Side-chain swaps in a nanobody directed at a Sphingobium LprI-like protein

The nanobody covers a largely hydrophobic patch of helices, together with the adjoining strands, on the lysozyme inhibitor LprI-like N-terminal domain-containing protein from Sphingobium. All structures and effects on binding are computed, not measured. Residues are numbered sequentially along each chain, without an antibody numbering scheme.

Target, possibly one domain of the protein: MPVSAYAASCDAPRNGFDNVYCFAKVYMDLDRQLNENYVALMKLLNPAQKQVLRDGQRGWIAARDKQCYRSEGNSNAVNIDCALSTTRGRIQFLSDRLAECRGTGCNLSKLGRVGDS

Starting nanobody: QVQLVESGGGLVQAGGSLRLSCAASGITGRLVATGWYRQAPGKERELVAGIIDLLNGSYYADSVKGRFTISRDNAKNTVYLQMNSLKPEDTAVYYCAALIDRRGLPPYWGQGTQVTVSS

Modelled complex:
Amino acid sequence: MPVSAYAASCDAPRNGFDNVYCFAKVYMDLDRQLNENYVALMKLLNPAQKQVLRDGQRGWIAARDKQCYRSEGNSNAVNIDCALSTTRGRIQFLSDRLAECRGTGCNLSKLGRVGDS
Amino acid sequence: QVQLVESGGGLVQAGGSLRLSCAASGITGRLVATGWYRQAPGKERELVAGIIDLLNGSYYADSVKGRFTISRDNAKNTVYLQMNSLKPEDTAVYYCAALIDRRGLPPYWGQGTQVTVSS
Repeated sequence: MPVSAYAASCDAPRNGFDNVYCFAKVYMDLDRQLNENYVALMKLLNPAQKQVLRDGQRGWIAARDKQCYRSEGNSNAVNIDCALSTTRGRIQFLSDRLAECRGTGCNLSKLGRVGDS
Repeated sequence: QVQLVESGGGLVQAGGSLRLSCAASGITGRLVATGWYRQAPGKERELVAGIIDLLNGSYYADSVKGRFTISRDNAKNTVYLQMNSLKPEDTAVYYCAALIDRRGLPPYWGQGTQVTVSS
């Protein structure tokens, strides 16, 4: 049985469906990794530190949305490359914070960071 | 098993409007992306618009931006394509497709609905 009806490559999409389909598959994996890192980090934090991280994550979501979305008529169009890049950066940010908490100790000044990823 | 049923196609004069519906049933997982494709006689199938559920965002082909709007009613598991300011070049069979959050599965396709725009 065919695995895909369109059989298009994700390296060089020929139409918007291929691009959206490939993006959706890649982003599912990134979203999962982001959540896993966030949950793992939360488990190592005390209540005050959890609140700092929570606020930072909400701020990051807002910054990503401002950077990657654009109103076009009655729709909210997304720049998919922007969404991938910013999410990869946040995964790395959380991974770095996780390594710190497991090593020398959590750094509150870094834990609440929103931008520059 | 997932089934996608399109409806709302028909004959309309240029400048008119149509609203296509794609009703999904049998979904056993999370929708990841849903889109509308169209195929005109003698042409390749092309994406018209899509919803990317993980981002709450939409994607539109340049040829339909500002004229078409994709939306979803989650209570009804139905995706809509509002088509305004229709042109004869919009004449095609319109297909709904959906990707479910299960690895290795291809997109599901509907049967298609004909849209004909007369000048």

At the start, the binder's CDR2 lies against target Val20, Phe23, Tyr27 and Met28 and pairs its backbone with target Asn76 and Val78. CDR1 meets target Ala24 and Met28, while CDR3 reaches target Phe17, Tyr21 and Met28. Each variant is made from and compared with the reference, the best design up to that point.

In terms of predicted binding, G57S makes the binder inferior to the starting reference. Binder Gly57, in CDR2, only grazes target Tyr69, Asn76 and Val78. The serine variant cannot be placed reliably on the target, so its contacts offer no explanation.

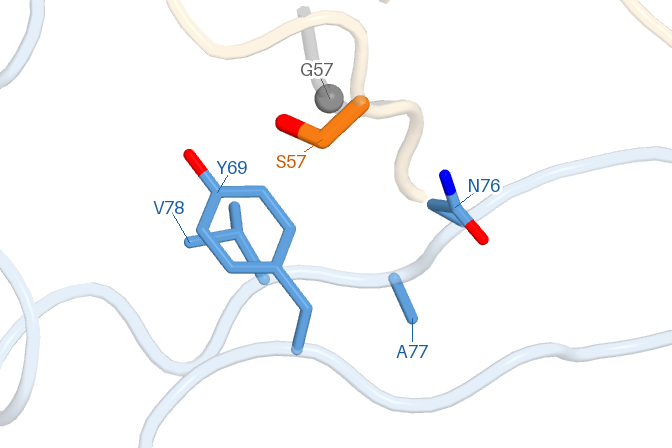
G57S near target Tyr69, Asn76 and Val78, with the old side chain gray, the new one orange and target residues blue. Throughout, dashed lines are the polar contacts of just the one model drawn; the discussion ignores those that don't recur across predictions.

With Y59G in place, predicted binding falls. Binder Tyr59, in CDR2, rests against target Val20, and the glycine variant has no dependable pose. Removing the ring probably leaves this hydrophobic spot uncovered.

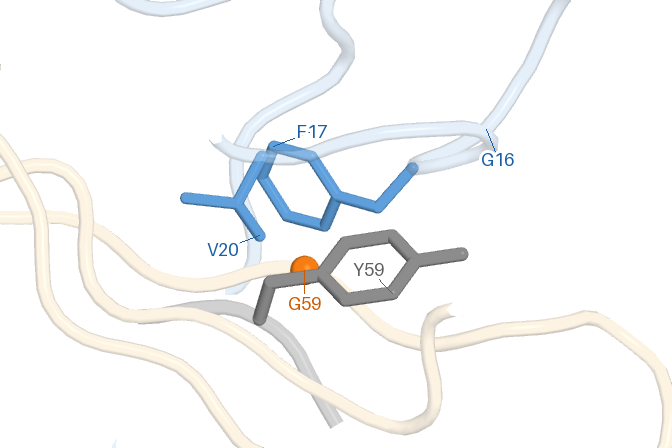
Y59G near target Gly16, Phe17 and Val20.

With G57W and S58T in place, the binder is expected to underperform the reference. Binder Gly57 lightly touches the target strands, and Ser58 makes backbone hydrogen bonds with target Asn76 and Val78. The variant's placement is uncertain, and neither swap can be blamed alone.

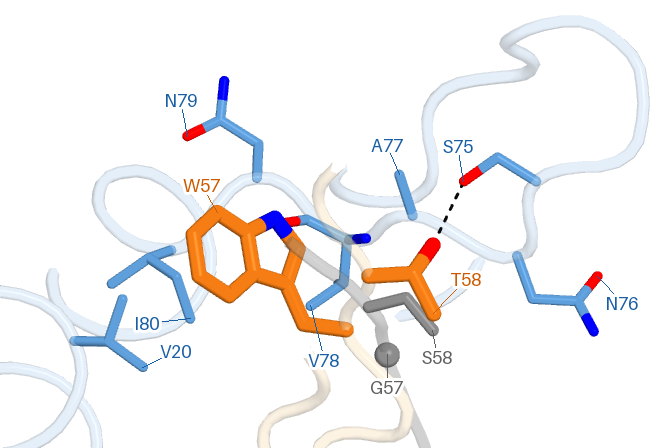
G57W and S58T near target Val20, Asn76, Val78 and Ile80.

Together, L54W, L99V and R103Y give a binder predicted to be inferior to the reference. Binder Leu54 in CDR2 covers target Tyr27 and Met28. In CDR3, Leu99 meets target Tyr21 and Arg103 has no lasting partner. No reliable complex emerges, although disturbing either leucine could plausibly spoil the fit.

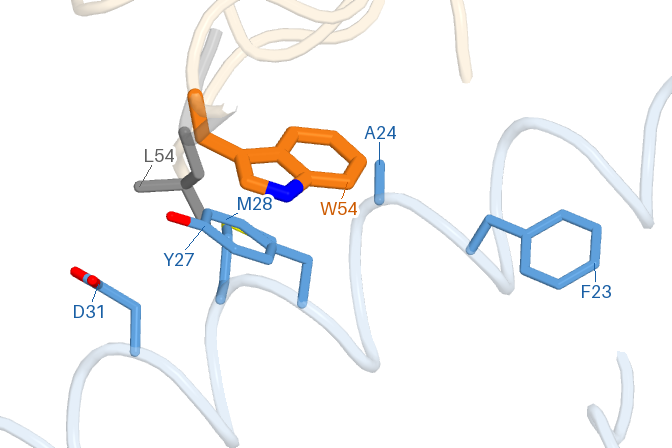
L54W near target Phe23, Tyr27, Met28 and Asp31.

With G57W, Y59F and D101E in place, predicted binding rises, and this variant becomes the reference. Where glycine scarcely made contact, binder Trp57 lies against target Asp65, Cys68, Tyr69, Val78 and Ala83 and hydrogen-bonds to Asp65. An indole suits such a site because it combines a broad nonpolar face with a hydrogen-bond donor. Binder Phe59 keeps target Val20 and adds Phe17, while Glu101 in CDR3 stays on target Met28.

The pose shifts, and binder Arg30 gains a salt bridge with target Asp31. The backbone bond to target Tyr69 passes from binder Leu55 to Ser58. Trp57 makes the most visible change, but the same swap fared worse alongside S58T, so the gain belongs to the combination.

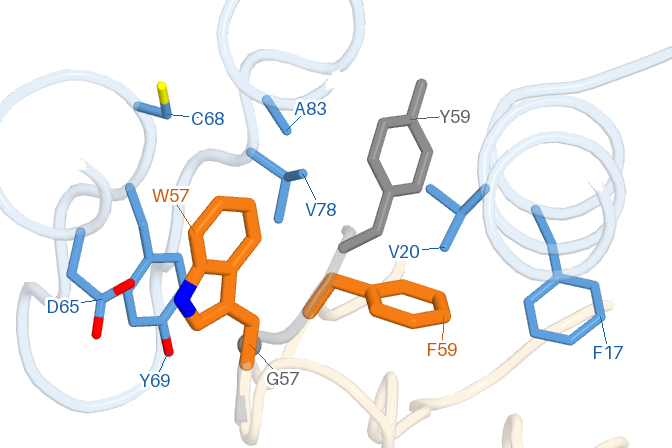
G57W and Y59F near target Phe17, Val20, Asp65, Tyr69 and Val78.

With W57G, F59Y and P107A in place, the binder is predicted to underperform the new reference. Binder Gly57 gives up the tryptophan's packing and its bond to target Asp65. In a shifted pose, binder Tyr59 meets target Ile80 instead of Phe17 and Val20, and Ala107 in CDR3 loses the proline's contact with target Tyr21. The binder's retained Glu101 does not make up for these changes.

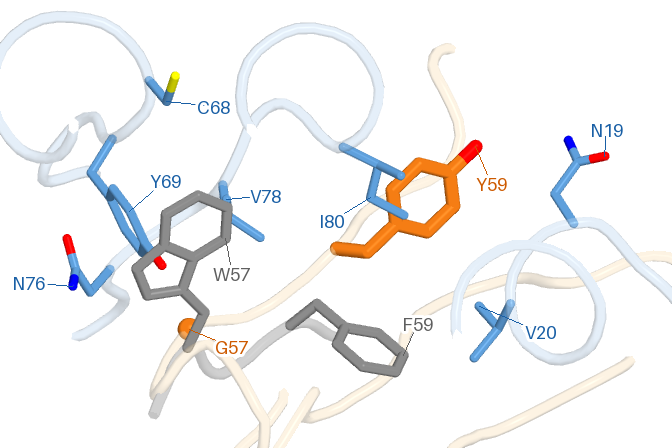
W57G and F59Y near target Val20, Tyr69, Val78 and Ile80.

In modelled binding, W57A, S58T and E101N leave the binder far inferior to the reference. These swaps alter the binder's Trp57, its Ser58 beside target Tyr69 and Asn76, and its Glu101 on target Met28. No trustworthy pose remains. Loss of the indole is a likely contributor, though it is not isolated here.

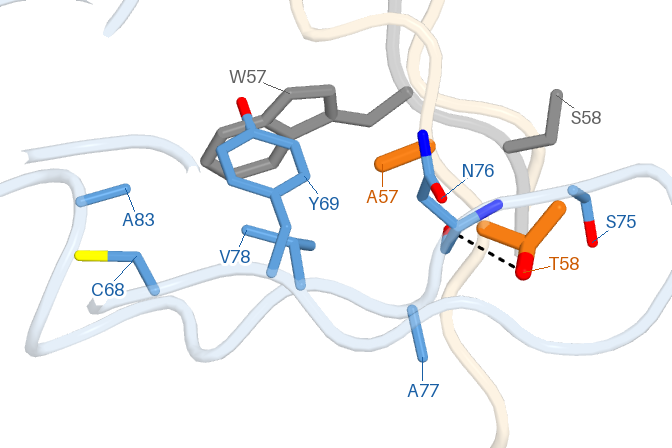
W57A and S58T near target Cys68, Tyr69, Asn76 and Val78.

With I52W in place, predicted binding rises, and the swap is carried forward. Binder Ile52, in CDR2, contacts target Val20 and Phe23. Tryptophan keeps both and extends to target Ala24, although binder Lys65 loses touch with target Ser75. The larger side chain probably covers this nonpolar helix face more fully.

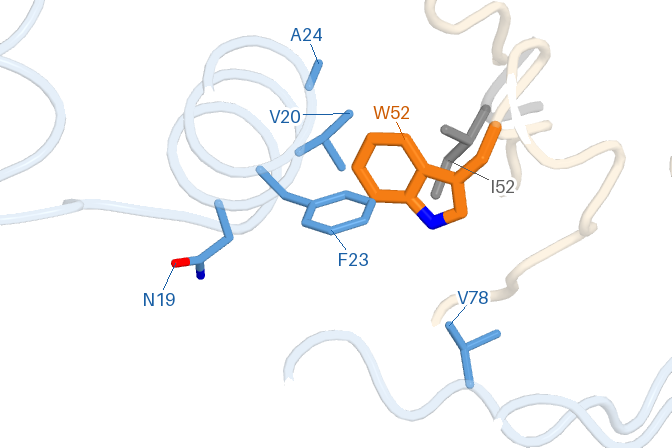
I52W near target Val20, Phe23 and Ala24.

With L55E in place, the binder is expected to underperform the reference by a wide margin. Binder Leu55, in CDR2, sits against target Phe23, Tyr27 and Arg64, whereas the glutamate variant has no reliable placement. Burying a charge beside aromatic rings probably costs more than pairing with the arginine could repay.

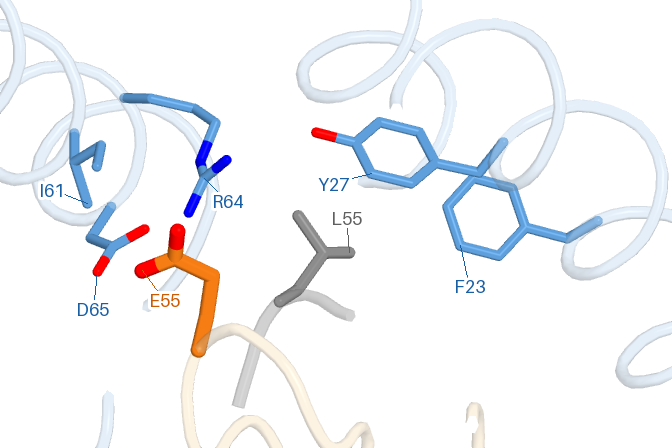
L55E, overlaid on the earlier design's pose, near target Phe23, Tyr27, Arg64 and Asp65.

In terms of predicted binding, V32P makes the binder far inferior to the reference. Binder Val32, in CDR1, touches target Ala24 and Met28, and with proline the pose becomes uncertain. Proline restricts the backbone and removes its amide hydrogen, which may distort the loop.

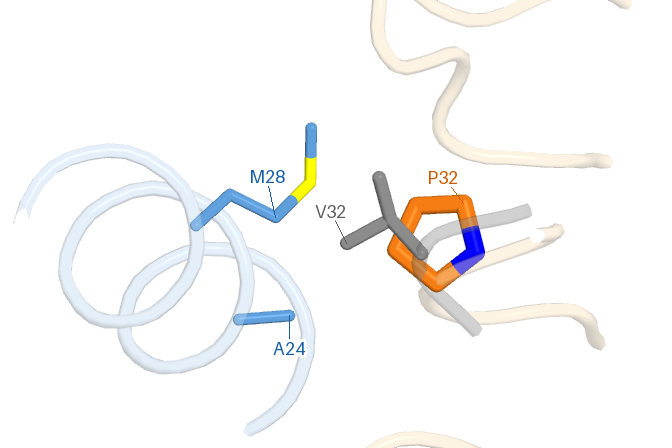
V32P near target Ala24 and Met28.

With F59L in place, computed binding falls sharply. Binder Phe59 presses on target Val20, but leucine only brushes target Val20, Val78 and Ile80. Binder Trp52 gains contacts, yet the Arg30 salt bridge disappears, and binder Leu54 and Leu55 lose target Tyr27 and Arg64, respectively. Hydrophobicity alone seems insufficient here, and the ring may help seat the whole of CDR2.

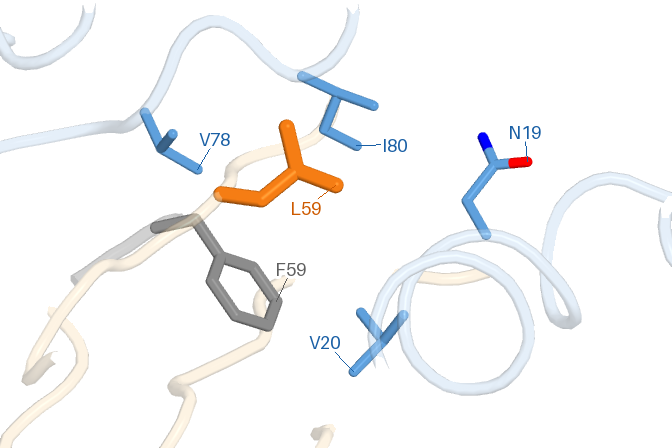
F59L near target Val20, Val78 and Ile80.

With L55P, L99S and P106S in place, the binder is predicted to trail the reference by far. Binder Pro55 keeps target Tyr27 but loses Phe23 and Arg64. Binder Ser99 only grazes target Tyr21, which leucine covered, and position 106 makes little contact before or after. The pose shifts and the salt bridge to target Asp31 breaks. Losing the leucines probably matters, but the swaps cannot be separated.

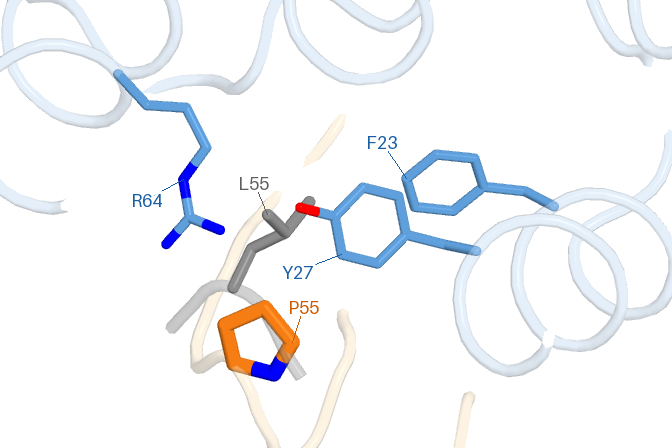
L55P near target Phe23, Tyr27 and Arg64.

The swaps L54M, S58R and E101D make the binder far inferior to the reference in modelled binding. Binder Met54 retains target Tyr27, Met28 and Asp31, and binder Asp101 retains target Met28. Binder Arg58 keeps the backbone bond to target Tyr69 but loses that to Asn76, while framework Gly66 and Phe68 lose their bonds to target Asn74. This suggests, without proving, that arginine fits poorly beside the strands.

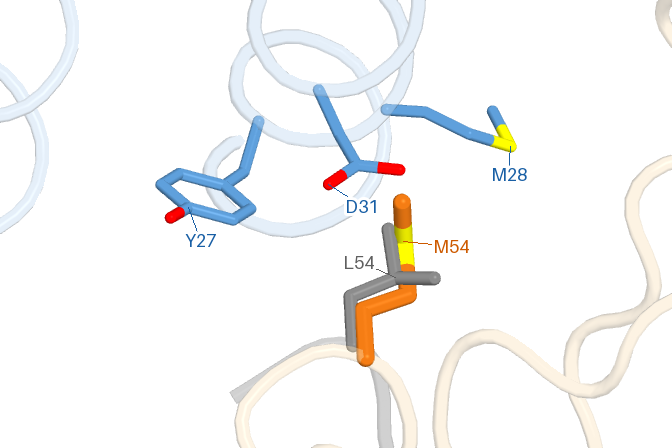
L54M near target Tyr27, Met28 and Asp31.

With W57A in place, predicted binding falls steeply. Binder Trp57 spans target Arg64, Asp65, Cys68, Tyr69, Val78 and Ala83. A methyl group can neither fill that space nor hydrogen-bond to target Asp65, and no dependable pose is found. This single swap shows how heavily the reference relies on the tryptophan.

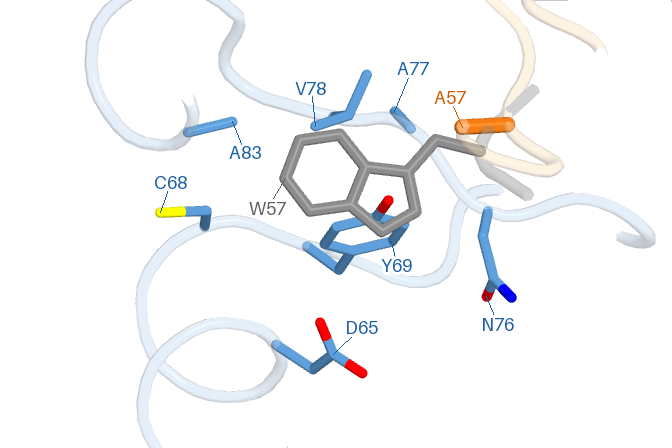
W57A near target Asp65, Cys68, Tyr69, Val78 and Ala83.

With W52I, W57A and S58T in place, the binder is expected to underperform the reference greatly. It loses the indole on target Val20, Phe23 and Ala24 as well as the one beside target Asp65. Its placement is too uncertain to tell whether binder residue 58 keeps its backbone bonds. W57A alone causes a large drop, so little can be inferred about the other swaps.

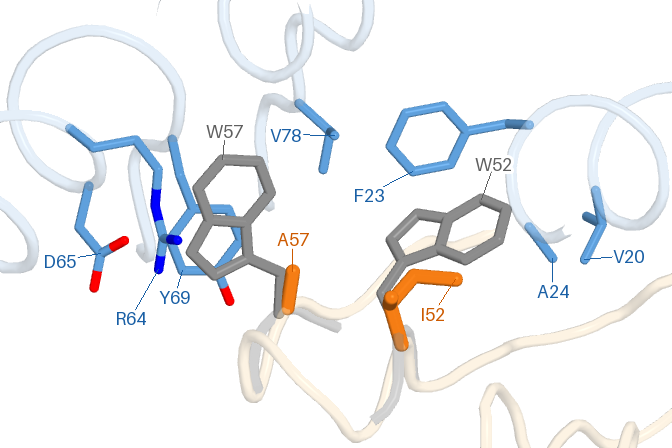
W57A and W52I, overlaid on the earlier design's pose, near target Val20, Phe23, Asp65 and Tyr69.

In terms of predicted binding, S58T and P107V make the binder far superior to the reference, and both are carried forward. Binder Thr58 keeps the serine's backbone bonds to target Tyr69 and Asn76 and adds side-chain hydrogen bonds to both. Binder Val107 covers target Phe17 and Tyr21, where the reference's proline meets only Phe17. Binder Leu47 also gains target Gly16, and binder Trp52 gains target Ile80.

Threonine's branch may orient its hydroxyl toward the strands, and valine may fit the aromatic pair better, but neither swap is isolated. The earlier variants carrying S58T all fared worse, each with either Ala57 or Tyr59 in the binder, so any benefit may depend on its neighbours.

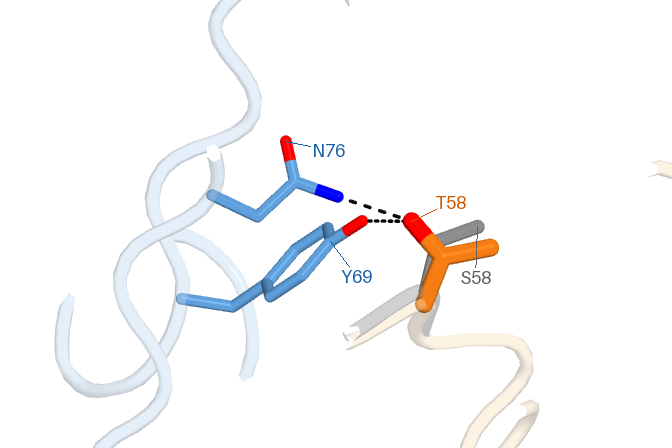
S58T near target Tyr69 and Asn76.

With R102S and G104A in place, predicted binding stays about level, and the reference is kept. Binder residue 102 only skims target Met28 in either form. Binder residue 104 bonds to target Tyr21 through its backbone, which alanine preserves. The contact between binder Trp52 and target Ile80 is lost without evident cost.

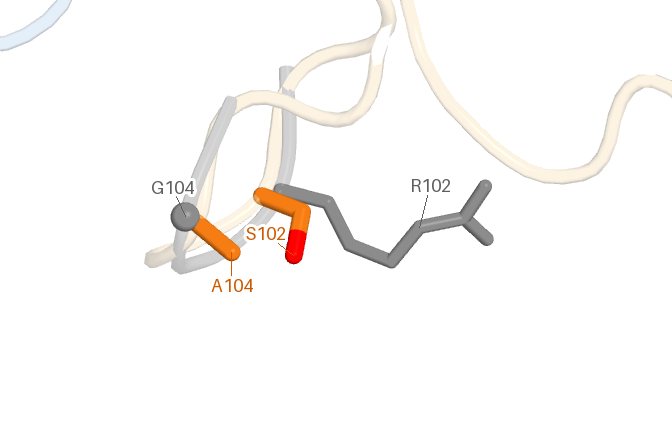
G104A and R102S, with no target residue near enough to be drawn.

With W52I, E101D and V107P in place, the binder is predicted to fall far short of the reference. Binder Ile52 keeps target Phe23 but loses Val20, Ala24 and Ile80, and binder Pro107 loses target Phe17. Binder Gly104 and Leu105 also let go of target Tyr21. Binder Asp101 exchanges a like-charge approach to target Asp31 for a salt bridge with target Arg32, although binder Arg103 now lies close to that same arginine. The lost packing probably outweighs any electrostatic gain.

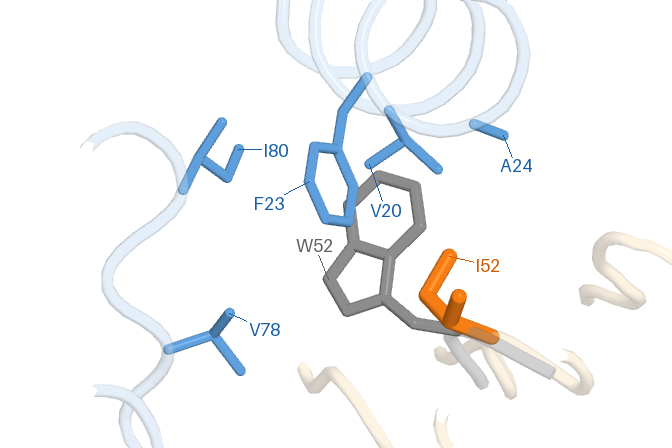
W52I near target Val20, Phe23, Ala24 and Ile80.

The best design overall carries I52W, G57W, S58T, Y59F, D101E and P107V. Its interface is modelled with confidence, and it is predicted to bind far better than the start.

Final nanobody: QVQLVESGGGLVQAGGSLRLSCAASGITGRLVATGWYRQAPGKERELVAGIWDLLNWTFYADSVKGRFTISRDNAKNTVYLQMNSLKPEDTAVYYCAALIERRGLPVYWGQGTQVTVSS

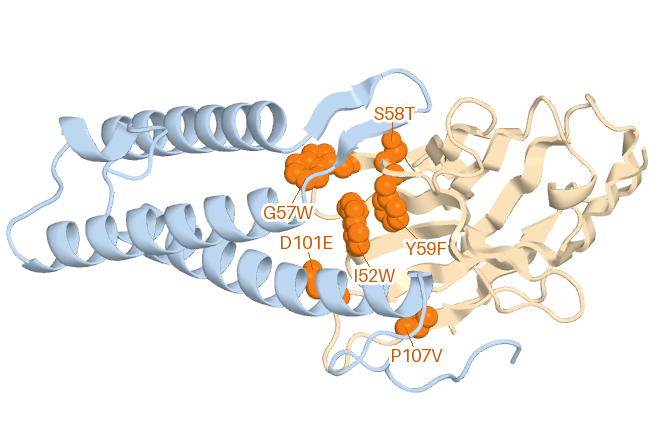
The final complex, with the target pale blue, the binder pale orange and side chains that differ from the start as orange spheres.

Against this target, the predictions favor an aromatic, hydrophobic CDR2. Single swaps support binder Trp57 between target Asp65 and the strands, Trp52 and Phe59 around target Val20, and Leu55 against target Phe23 and Tyr27. They also favor valine over proline at binder position 32. Binder Thr58, hydrogen-bonded to the strands, and Val107, on target Phe17 and Tyr21, are supported as a pair. Binder Leu54, Leu99 and the Arg30 salt bridge belong to the favored interface but are not tested alone, and the value of Glu101 is unresolved.

The predictions disfavor shrinking the binder's aromatic side chains, placing a negative charge at position 55 and, less certainly, putting proline at 55 or arginine at 58. Binder positions 102 and 104 tolerate the small residues tried. Positions 57 to 59 are best judged together, since Trp57 and Thr58 lower predicted binding in the starting nanobody yet both belong to the best design.